# Reading a Minibinder Interface on UPF0102 Protein A3H36_05235

The target is UPF0102 protein A3H36_05235, from Terrabacteria group.

Target sequence: MPHDRRLFGDAGERAAEHELVRRGMRVLARNARTRYGEIDLICHDGRGFVFVEVKTRRASSFVSALEAVDGLKLTRLTHLAEAWLALHGSRSANWRLAVLALTVSGGRATAELLDVEG

Starting minibinder: MSMKLIFRDSKGNILAEGEVSEENADKAEKKMEKQIKKKLKEMGKDSEERVKRAFFLLKIAITIVVVFLKYLSQ

Predicted complex (target, then binder):
């Protein structure tokens, strides 16, 4: 798998957006692009923006979500969020980054949600 | 089908964990919200703003997990 995003694909991302809206979430964008790359979801909780990156792995490794979020990728995601906010006239808005790591191995699945400060 | 969900803060502390399935998602969410409130209170970080933000992130995560579980069952 060259990129984590392929597990959801476009249809999976549409299904995620639909279910989020059904559960009352305010979804602003999915698969948003900036000069720093793409981010899977952008939501708003009424007080600020929430940027969500979803990573999926099918591996025999026992690598945790914390190991999957390294400092260089975190810096890139931060720049991505700031760029998106600047493009949408919201440069000074409150925002937060979250990473959801999904690991599937041997018929078992685990999800780890990491709240990353913005 | 179910999936274990672990919610961590920025420092890696576990705020909540639970088994999530398509059928129990609402129940699992309420259960984990109680864990989050308890843990944040123990840490002295249970302001209304922090609790509401954690609940919002939890709802996002549970929703994505439910969609992922549907995807795996194809």
């Amino acid at each position: 798998m060259p990129h984590d995003r392929r597990l959801f694909g476009d249809a999976g991302e549409r299904a995620a957006e639909h279910e989020l809206v059904r559960r009352g979430m305010r979804v602003l964008a999915r698969n948003a692009r900036t000069r720093y790359g793409e981010i899977d979801l952008i939501c708003h909780d009424g007080r600020g923006f929430v940027f969500v990156e979803v990573k999926t792995r099918r591996a025999s490794s026992f690598v945790s979500a914390l190991e999957a979020v390294d400092g260089l990728k975190l810096t890139r995601l931060t720049h991505l969020a700031e760029a998106w906010l600047a493009l949408h006239g919201s440069r000074s808005a409150n925002w937060r980054l979250a990473v959801l790591a999904l690991t599937v191995s041997g018929g078992r699945a685990t999800a780890e949600l990491l709240d990353v400060e913005g | 089908m179910s999936m274990k969900l672990i919610f961590r803060d920025s420092k890696g502390n576990i705020l909540a964990e639970g088994e999530v399935s398509e059928e129990n998602a609402d129940k699992a969410e309420k259960k984990m919200e109680k864990q989050i409130k308890k843990k944040l209170k123990e840490m002295g970080k249970d302001s209304e703003e922090r609790v509401k933000r954690a609940f919002f992130l939890l709802k996002i995560a549970i929703t994505i997990v439910v969609v992922f579980l549907k995807y795996l069952s194809q």

Every structure and every binding outcome described here is computed; nothing has been measured in a laboratory.

## Helix 2 beside the target's first helix

The first candidate changes one residue of the starting design, which is the first incumbent (the best design so far). Would V67A, late in the binder's helix 2, hurt how the binder sticks to the target?

Prediction: No, likely no real effect. The incumbent stays as it is. Val67 lies against the target's Ala15, Ala16 and Glu19, while Ala67 keeps only Ala16. The smaller side chain gives up contact, but the modelled loss seems too minor to matter in this design.

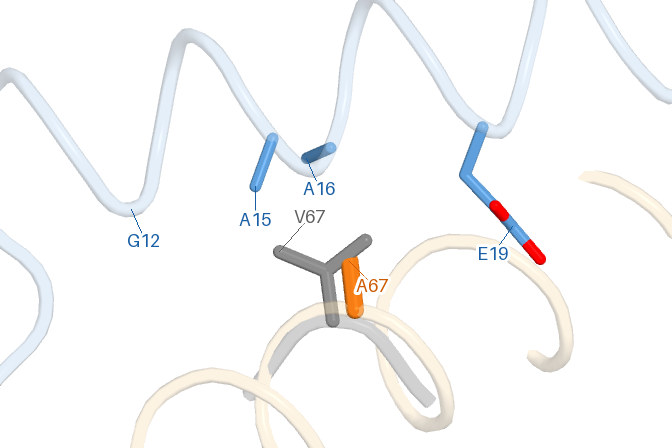
Close-up of V67A, with the old side chain in gray, the new one in orange and the target's Gly12, Ala15, Ala16 and Glu19 in blue. The close-ups each come from a single predicted structure, whose polar contacts are dashed; some don't hold up in repeat predictions, and the text doesn't count them.

## The middle of helix 2

If F56Q were made in the middle of helix 2, would binding to the target suffer?

Prediction: No, binding would actually improve, and this candidate becomes the incumbent. Phe56 touches the target's Met25, Cys43, His44, Asp45 and Val50; Gln56 keeps only Asp45. Fewer contacts accompany a better result, perhaps because a polar side chain suits the charged Asp45 better than a greasy ring does.

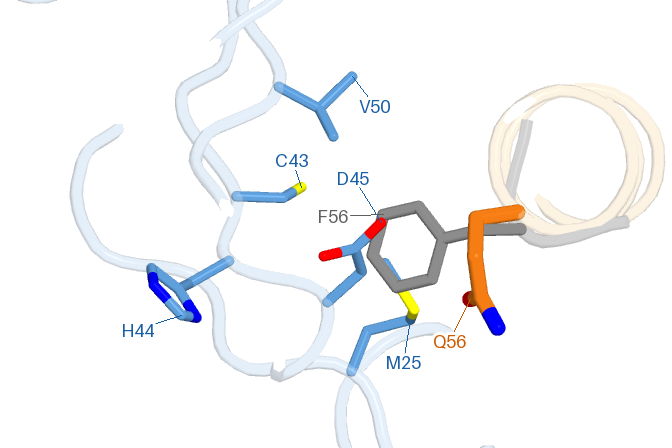
Close-up of F56Q beside the target's Met25, Cys43, His44, Asp45 and Val50.

The next candidate carries two mutations in the same helix, K52R and L57V. Would the pair tighten or loosen the grip on the target?

Prediction: Tighten it. The pair is carried forward together. Arg52 stays close to the target's Arg47, a like charge, just as Lys52 does. Val57 gives up Ala98 but gains Leu113, keeping Arg96 and Asp115. Nearby, the binder's Glu49 now forms a salt bridge with Arg47, which may help offset the crowding of positive charge. Neither mutation can be credited alone.

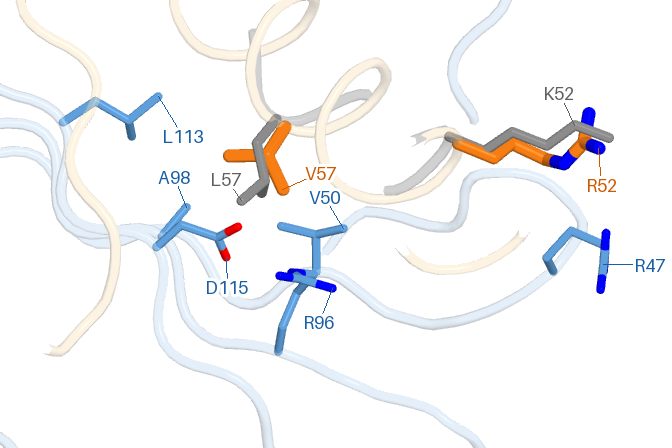
Close-up of K52R and L57V near the target's Arg47, Val50, Arg96, Ala98, Leu113 and Asp115.

## Along the length of helix 2

V67A can now be tried again, on the new incumbent. True or false: the V67A variant binds the target less tightly than the incumbent does.

Prediction: True, it binds less tightly, so Val67 stays. Here Val67 touches the target's Ala15 and Ala16, and Ala67 keeps only Ala16. The binder's Ile60 also loses its contact with Val52. The likely reason is that alanine fills less space, a cost that shows in this design although it did not in the starting one.

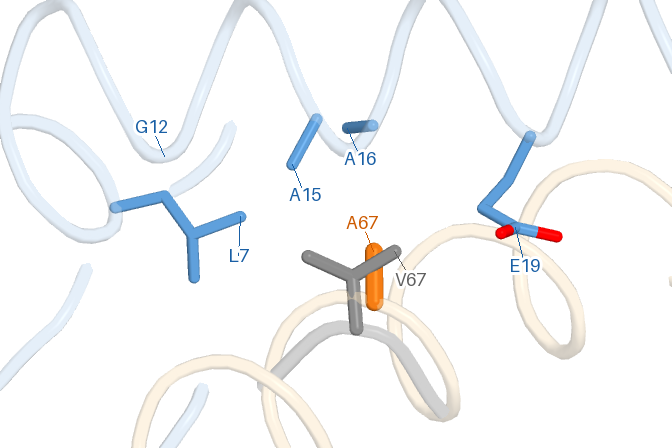
Close-up of V67A on the newer design, with the target's Leu7, Gly12, Ala15, Ala16 and Glu19.

Another candidate pairs R53E with L72F, further along the helix. Is binding to the target diminished in this variant?

Prediction: Yes, greatly diminished, and the incumbent is kept. Arg53 sits against the target's Arg96, a like charge; Glu53 rests on Leu113 instead. Leu72 has no steady contact, while Phe72 reaches Phe8. The whole binder also settles differently: Lys4 in strand 1 trades its backbone pairing with Ala111 for one with Gly107. That displacement probably matters more than either local contact, but the two mutations can't be separated.

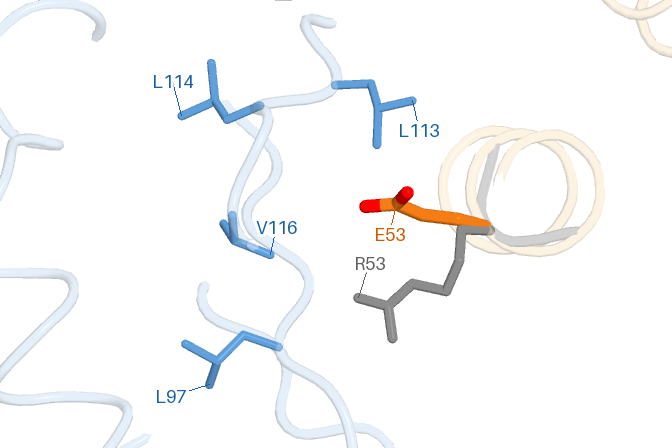
Close-up of R53E, the old binder laid onto the new pose, with the target's Leu97, Leu113, Leu114 and Val116.

If we introduced I62V, should we expect the binder to improve?

Prediction: No, expect no meaningful change; the incumbent stands. Both Ile62 and Val62 only graze the target's Arg23. With so little contact at stake, trimming the side chain plausibly makes little difference.

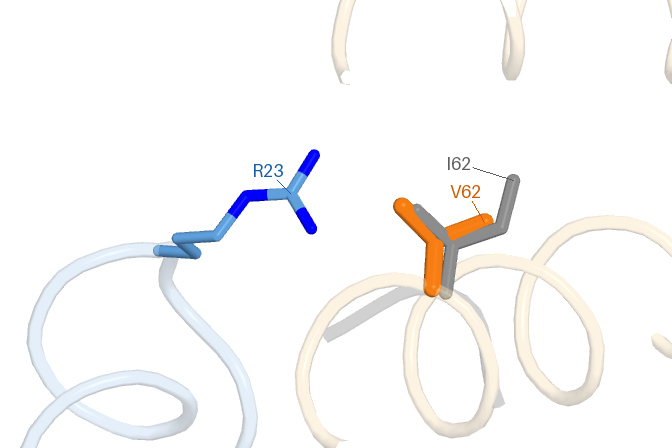
Close-up of I62V beside the target's Arg23.

## Strand 1 and the helix behind it

Strand 1 of the binder pairs with a strand of the target, and the next candidate joins a mutation there, R8Y, to one in helix 2, I64L. Would the two together hurt how the binder sticks to the target?

Prediction: Yes, they're predicted to hurt badly, and neither is kept. Arg8 forms a salt bridge with the target's Glu112, which Tyr8 lacks. The backbone pairing of residue 8 also slips, from Leu113 and Asp115 to Ala111 and Leu113. Leu64 holds Phe8 but swaps Val54 and Leu100 for Leu102. Losing the positive charge opposite Glu112 may contribute, though I64L could share the blame.

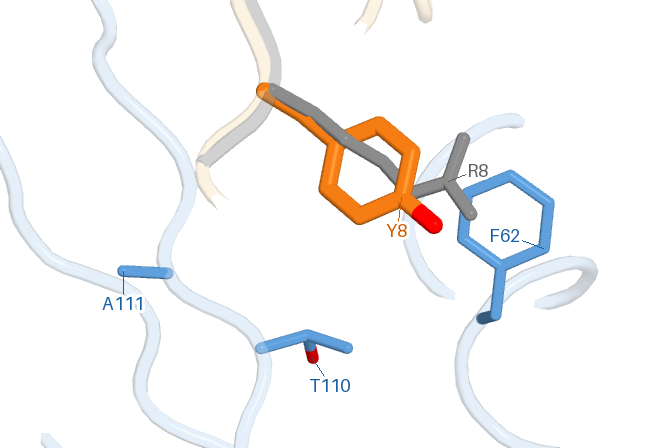
Close-up of R8Y, the old binder laid onto the new pose, with the target's Phe62, Thr110 and Ala111.

If F68W were made near the end of helix 2, would binding to the target suffer?

Prediction: Yes, binding would suffer, so Phe68 remains. Phe68 touches the target's Leu7, Phe8, Leu102 and Val104. Trp68 loses Leu7 and gains Ala109. Both residues are aromatic, so the larger ring may simply fit this pocket less well.

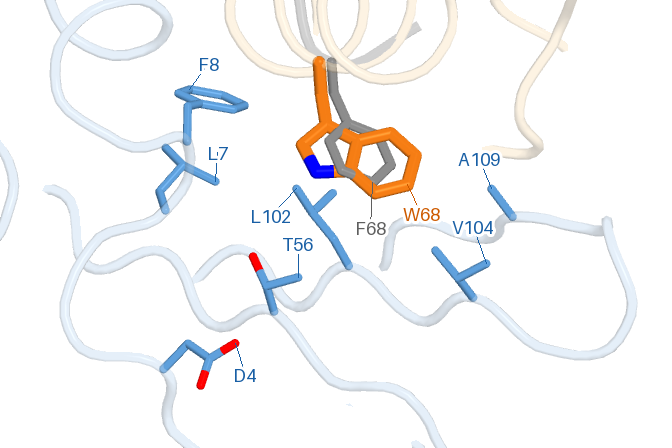
Close-up of F68W among the target's Asp4, Leu7, Phe8, Thr56, Leu102, Val104 and Ala109.

Would E49Y, near the start of helix 2, tighten or loosen the grip on the target?

Prediction: Neither, likely, and the incumbent is unchanged. Glu49 has a salt bridge with the target's Arg47; Tyr49 gives it up and makes only light contact with Asn94. The even result suggests that this salt bridge adds little to the computed binding.

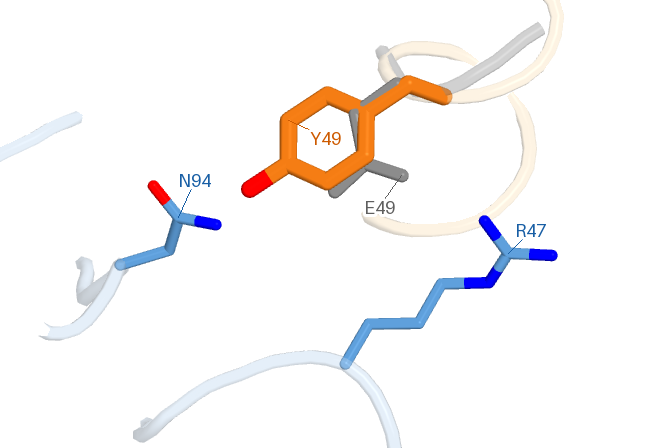
Close-up of E49Y near the target's Arg47 and Asn94.

The next candidate combines L5M in strand 1 with R53Y in helix 2. True or false: it binds the target less tightly than the incumbent does.

Prediction: True, it binds far less tightly, and it is set aside. Leu5 lies on the target's Ala111, whereas Met5 lies on Leu113. Tyr53 still rests against Arg96, now without the like charge. Some contacts are lost elsewhere and others gained, including a salt bridge from the binder's Arg50 to Asp115. This mixed picture doesn't explain so large a drop.

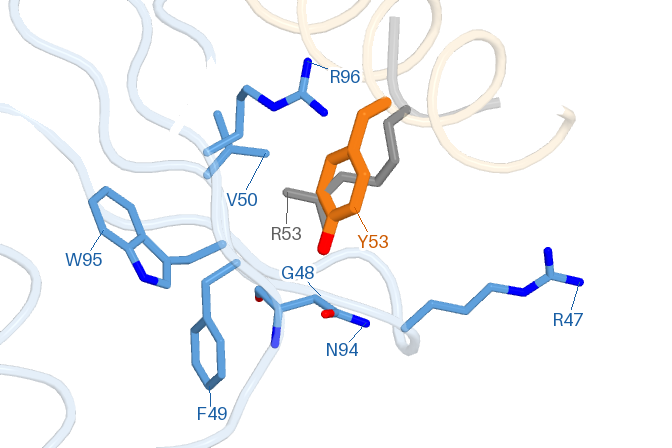
Close-up of R53Y with the target's Arg47, Gly48, Phe49, Val50, Asn94, Trp95 and Arg96.

A further pair is R8Q with R53Q. Is binding to the target diminished in this variant?

Prediction: Yes, heavily diminished; both arginines stay. Gln8 still touches the target's Glu112 but is uncharged, so the salt bridge is gone. Gln53 keeps its contact with Arg96. Strand 1 again slides, with Lys4 pairing to Gly107 rather than Ala111. Loss of the charge at position 8 is a plausible cause, since R8Y removes it too, but both candidates carry a second mutation.

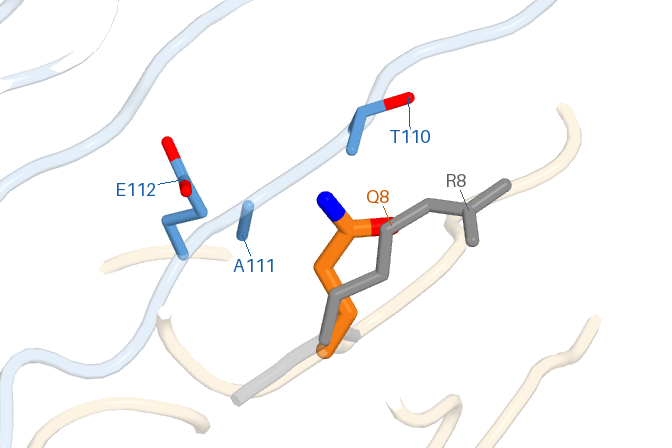
Close-up of R8Q, the old binder laid onto the new pose, with the target's Thr110, Ala111 and Glu112.

If we introduced S10T, in the loop after strand 1, along with A54N in helix 2, should we expect the binder to improve?

Prediction: No, expect a steep decline, with the incumbent retained. Ser10 shares a backbone hydrogen bond with the target's Asp115 and touches Val116. Thr10 has neither, only light contact with Leu114 and Asp115. Ala54 grazes Asp115, and Asn54 grazes Arg96. The lost backbone bond may be part of the cost, but the pair leaves that unsettled.

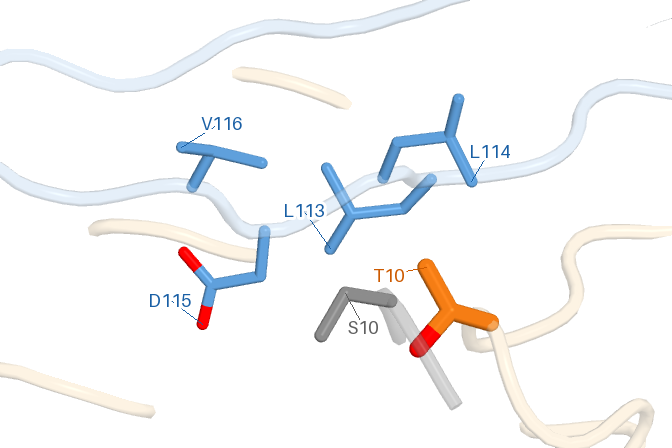
Close-up of S10T near the target's Leu113, Leu114, Asp115 and Val116.

## The greasy face of helix 2 and its polar rim

Would K59G and F68N, made together in helix 2, hurt how the binder sticks to the target?

Prediction: Yes, the pair is predicted to hurt, and it isn't adopted. Asn68 keeps the target's Phe8 but loses Leu7, Leu102 and Val104. Gly59 removes a positive charge that sits close to Arg23. A small polar side chain is probably a poor stand-in for Phe68 among greasy neighbors, though the share owed to K59G is unknown.

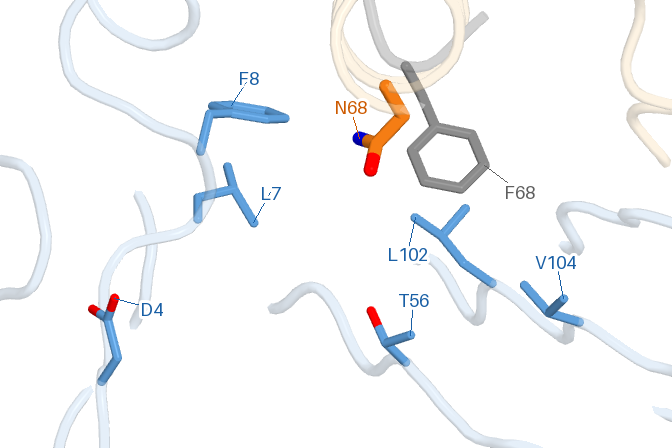
Close-up of F68N with the target's Asp4, Leu7, Phe8, Thr56, Leu102 and Val104.

If I60M and F68R were made together, would binding to the target suffer?

Prediction: Yes, binding would suffer severely, and the incumbent holds its place. Ile60 touches the target's Leu20, Met25, Cys43, Val50 and Val52, and Phe68 fills its own greasy pocket. For this variant the model can't place the binder reliably, so there are no new contacts to read. Putting a charged arginine among greasy residues is a likely problem, but I60M may add to it.

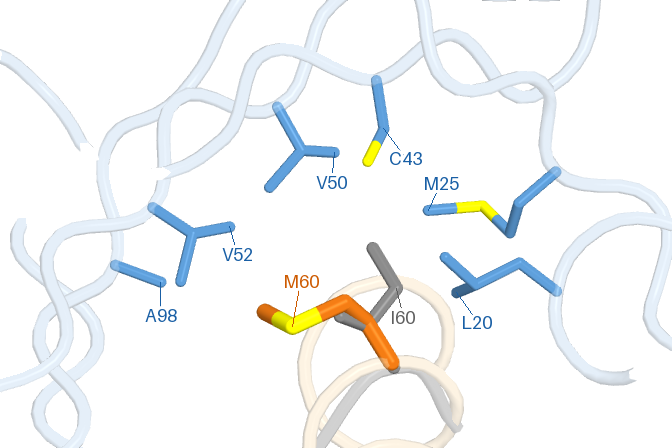
Close-up of I60M beside the target's Leu20, Met25, Cys43, Val50, Val52 and Ala98.

Would Q56R and K59R together tighten or loosen the grip on the target?

Prediction: Loosen it, so Gln56 and Lys59 remain. Arg56 still touches the target's Asp45, but it loses Met25 and comes close to Arg47. Arg59 stays near Arg23, much as Lys59 does. The added positive charge beside Arg47 is a reasonable suspect, although the two mutations were not tested apart.

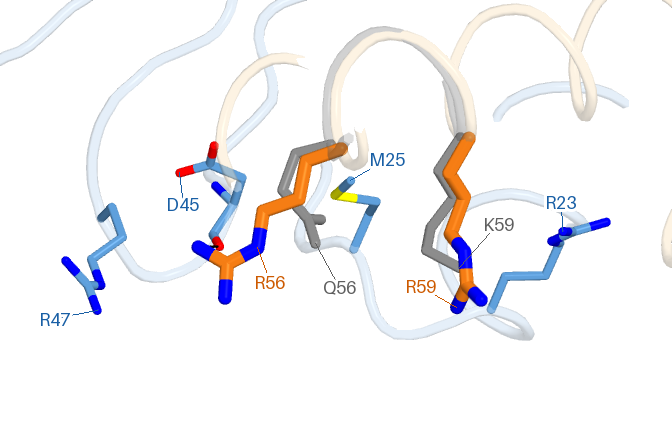
Close-up of Q56R and K59R with the target's Arg23, Met25, Asp45 and Arg47.

## The charged start of helix 2

One candidate carries D9R, in the loop after strand 1, and R50Y, near the start of helix 2. True or false: it binds the target less tightly than the incumbent does.

Prediction: True, it binds much less tightly and is not carried forward. Arg9 gains a salt bridge with the target's Asp115. Tyr50 touches Leu113 and hydrogen-bonds to Asp115, but loses Arg50's salt bridge with Glu117. Strand 1 shifts as well, and Lys4 loses its pairing with Ala111. The new local contacts evidently don't make up for that modelled displacement.

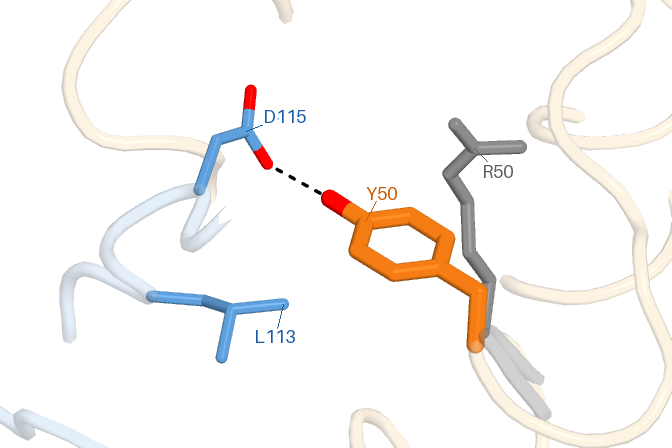
Close-up of R50Y, the old binder laid onto the new pose, with the target's Leu113 and Asp115.

R50W can be examined alone. Is binding to the target diminished in this variant?

Prediction: Yes, diminished, and Arg50 is kept. Trp50 still lies against the target's Glu117 but can't form the salt bridge that Arg50 makes there. Losing a positive charge next to an acidic residue is the likely reason.

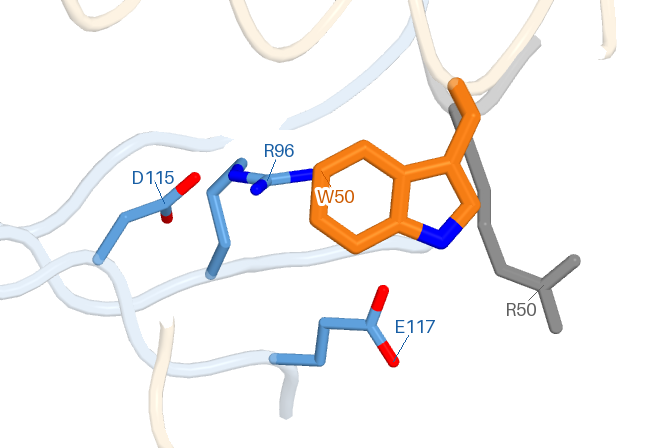
Close-up of R50W near the target's Arg96, Asp115 and Glu117.

If we introduced V57I, should we expect the binder to improve?

Prediction: No, expect a decline; Val57 stays. Ile57 keeps the target's Arg96, Leu113 and Asp115 and adds Val50. More contact comes with a worse outcome, so the contacts don't explain it. The extra bulk may fit poorly.

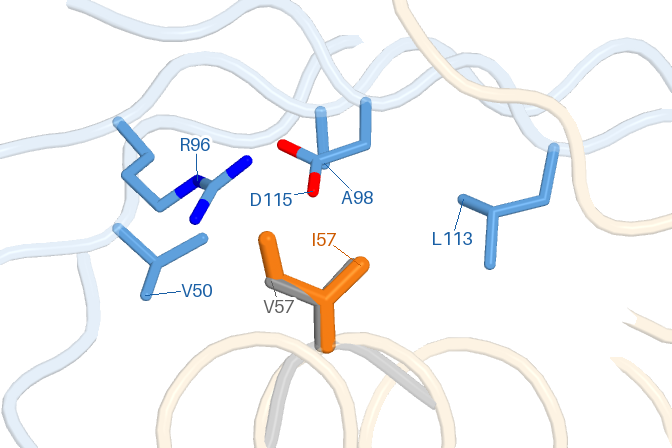
Close-up of V57I with the target's Val50, Arg96, Ala98, Leu113 and Asp115.

Would R53Q, paired with I62V, hurt how the binder sticks to the target?

Prediction: No, the pair should help, actually, and it becomes the incumbent. Gln53 still touches the target's Arg96 but now hydrogen-bonds to it, where Arg53 set like charge against like. Arg50 gains a salt bridge with Asp115, and Lys59 a hydrogen bond to the backbone of Arg23. Because I62V alone changed little, the gain probably depends on R53Q, perhaps through the relieved charge clash.

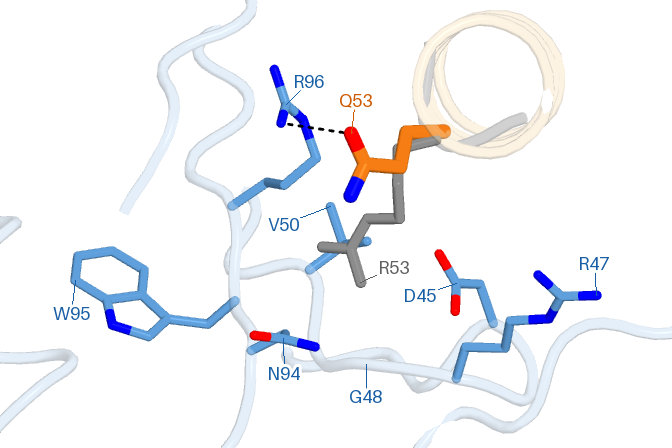
Close-up of R53Q with the target's Asp45, Arg47, Gly48, Val50, Asn94, Trp95 and Arg96.

## The complete interface

The last incumbent is the best design overall, and is predicted to bind far more tightly than the starting one. It carries K52R, R53Q, F56Q, L57V and I62V.

Final design: MSMKLIFRDSKGNILAEGEVSEENADKAEKKMEKQIKKKLKEMGKDSEERVRQAFQVLKIAVTIVVVFLKYLSQ

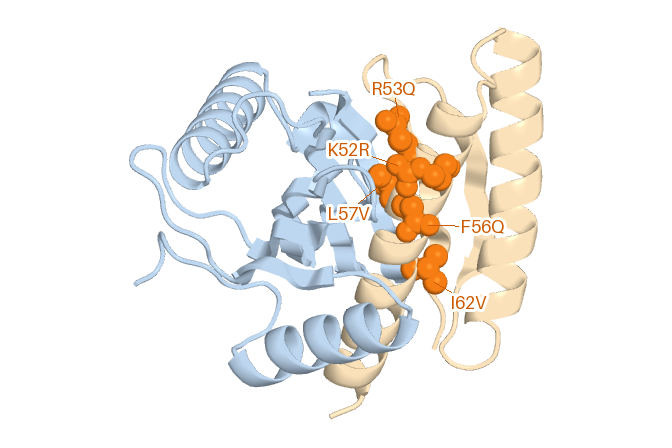
The whole final complex, with the target in pale blue, the binder in pale orange and the side chains that differ from the start as orange spheres.

## What this target wants from a binder

The predictions favor a binder strand whose backbone pairs with the target's edge from Ala109 to Asp115. Position 8 seems to want arginine, facing Glu112: both replacements came with large predicted losses, though each had a partner mutation. Ser10 is also best left alone, with the same caution.

On helix 2, the predictions favor greasy side chains that fit closely. Phe68 is the clearest case: tryptophan alone is worse, and the pairs containing asparagine or arginine are worse too. Ile60 sits in a similar greasy patch, but was changed only alongside Phe68. Val57 is preferred to isoleucine, and Val67 to alanine in the improved design, so both size and fit appear to count.

Around the rim, charge deserves attention. Arg50 suits the acidic Asp115 and Glu117. Glutamine is favored at position 56, near Asp45, and at position 53, against Arg96, although glutamine at 53 did not rescue the candidate that also lost Arg8. Positions 49 and 62 look tolerant.

What to avoid, on these predictions, is polar or charged side chains in the greasy pocket around Phe68, extra positive charge near Arg47, and changes that let strand 1 slide out of register. New contacts alone are a weak guide, since several candidates gained some and were still predicted to bind less well.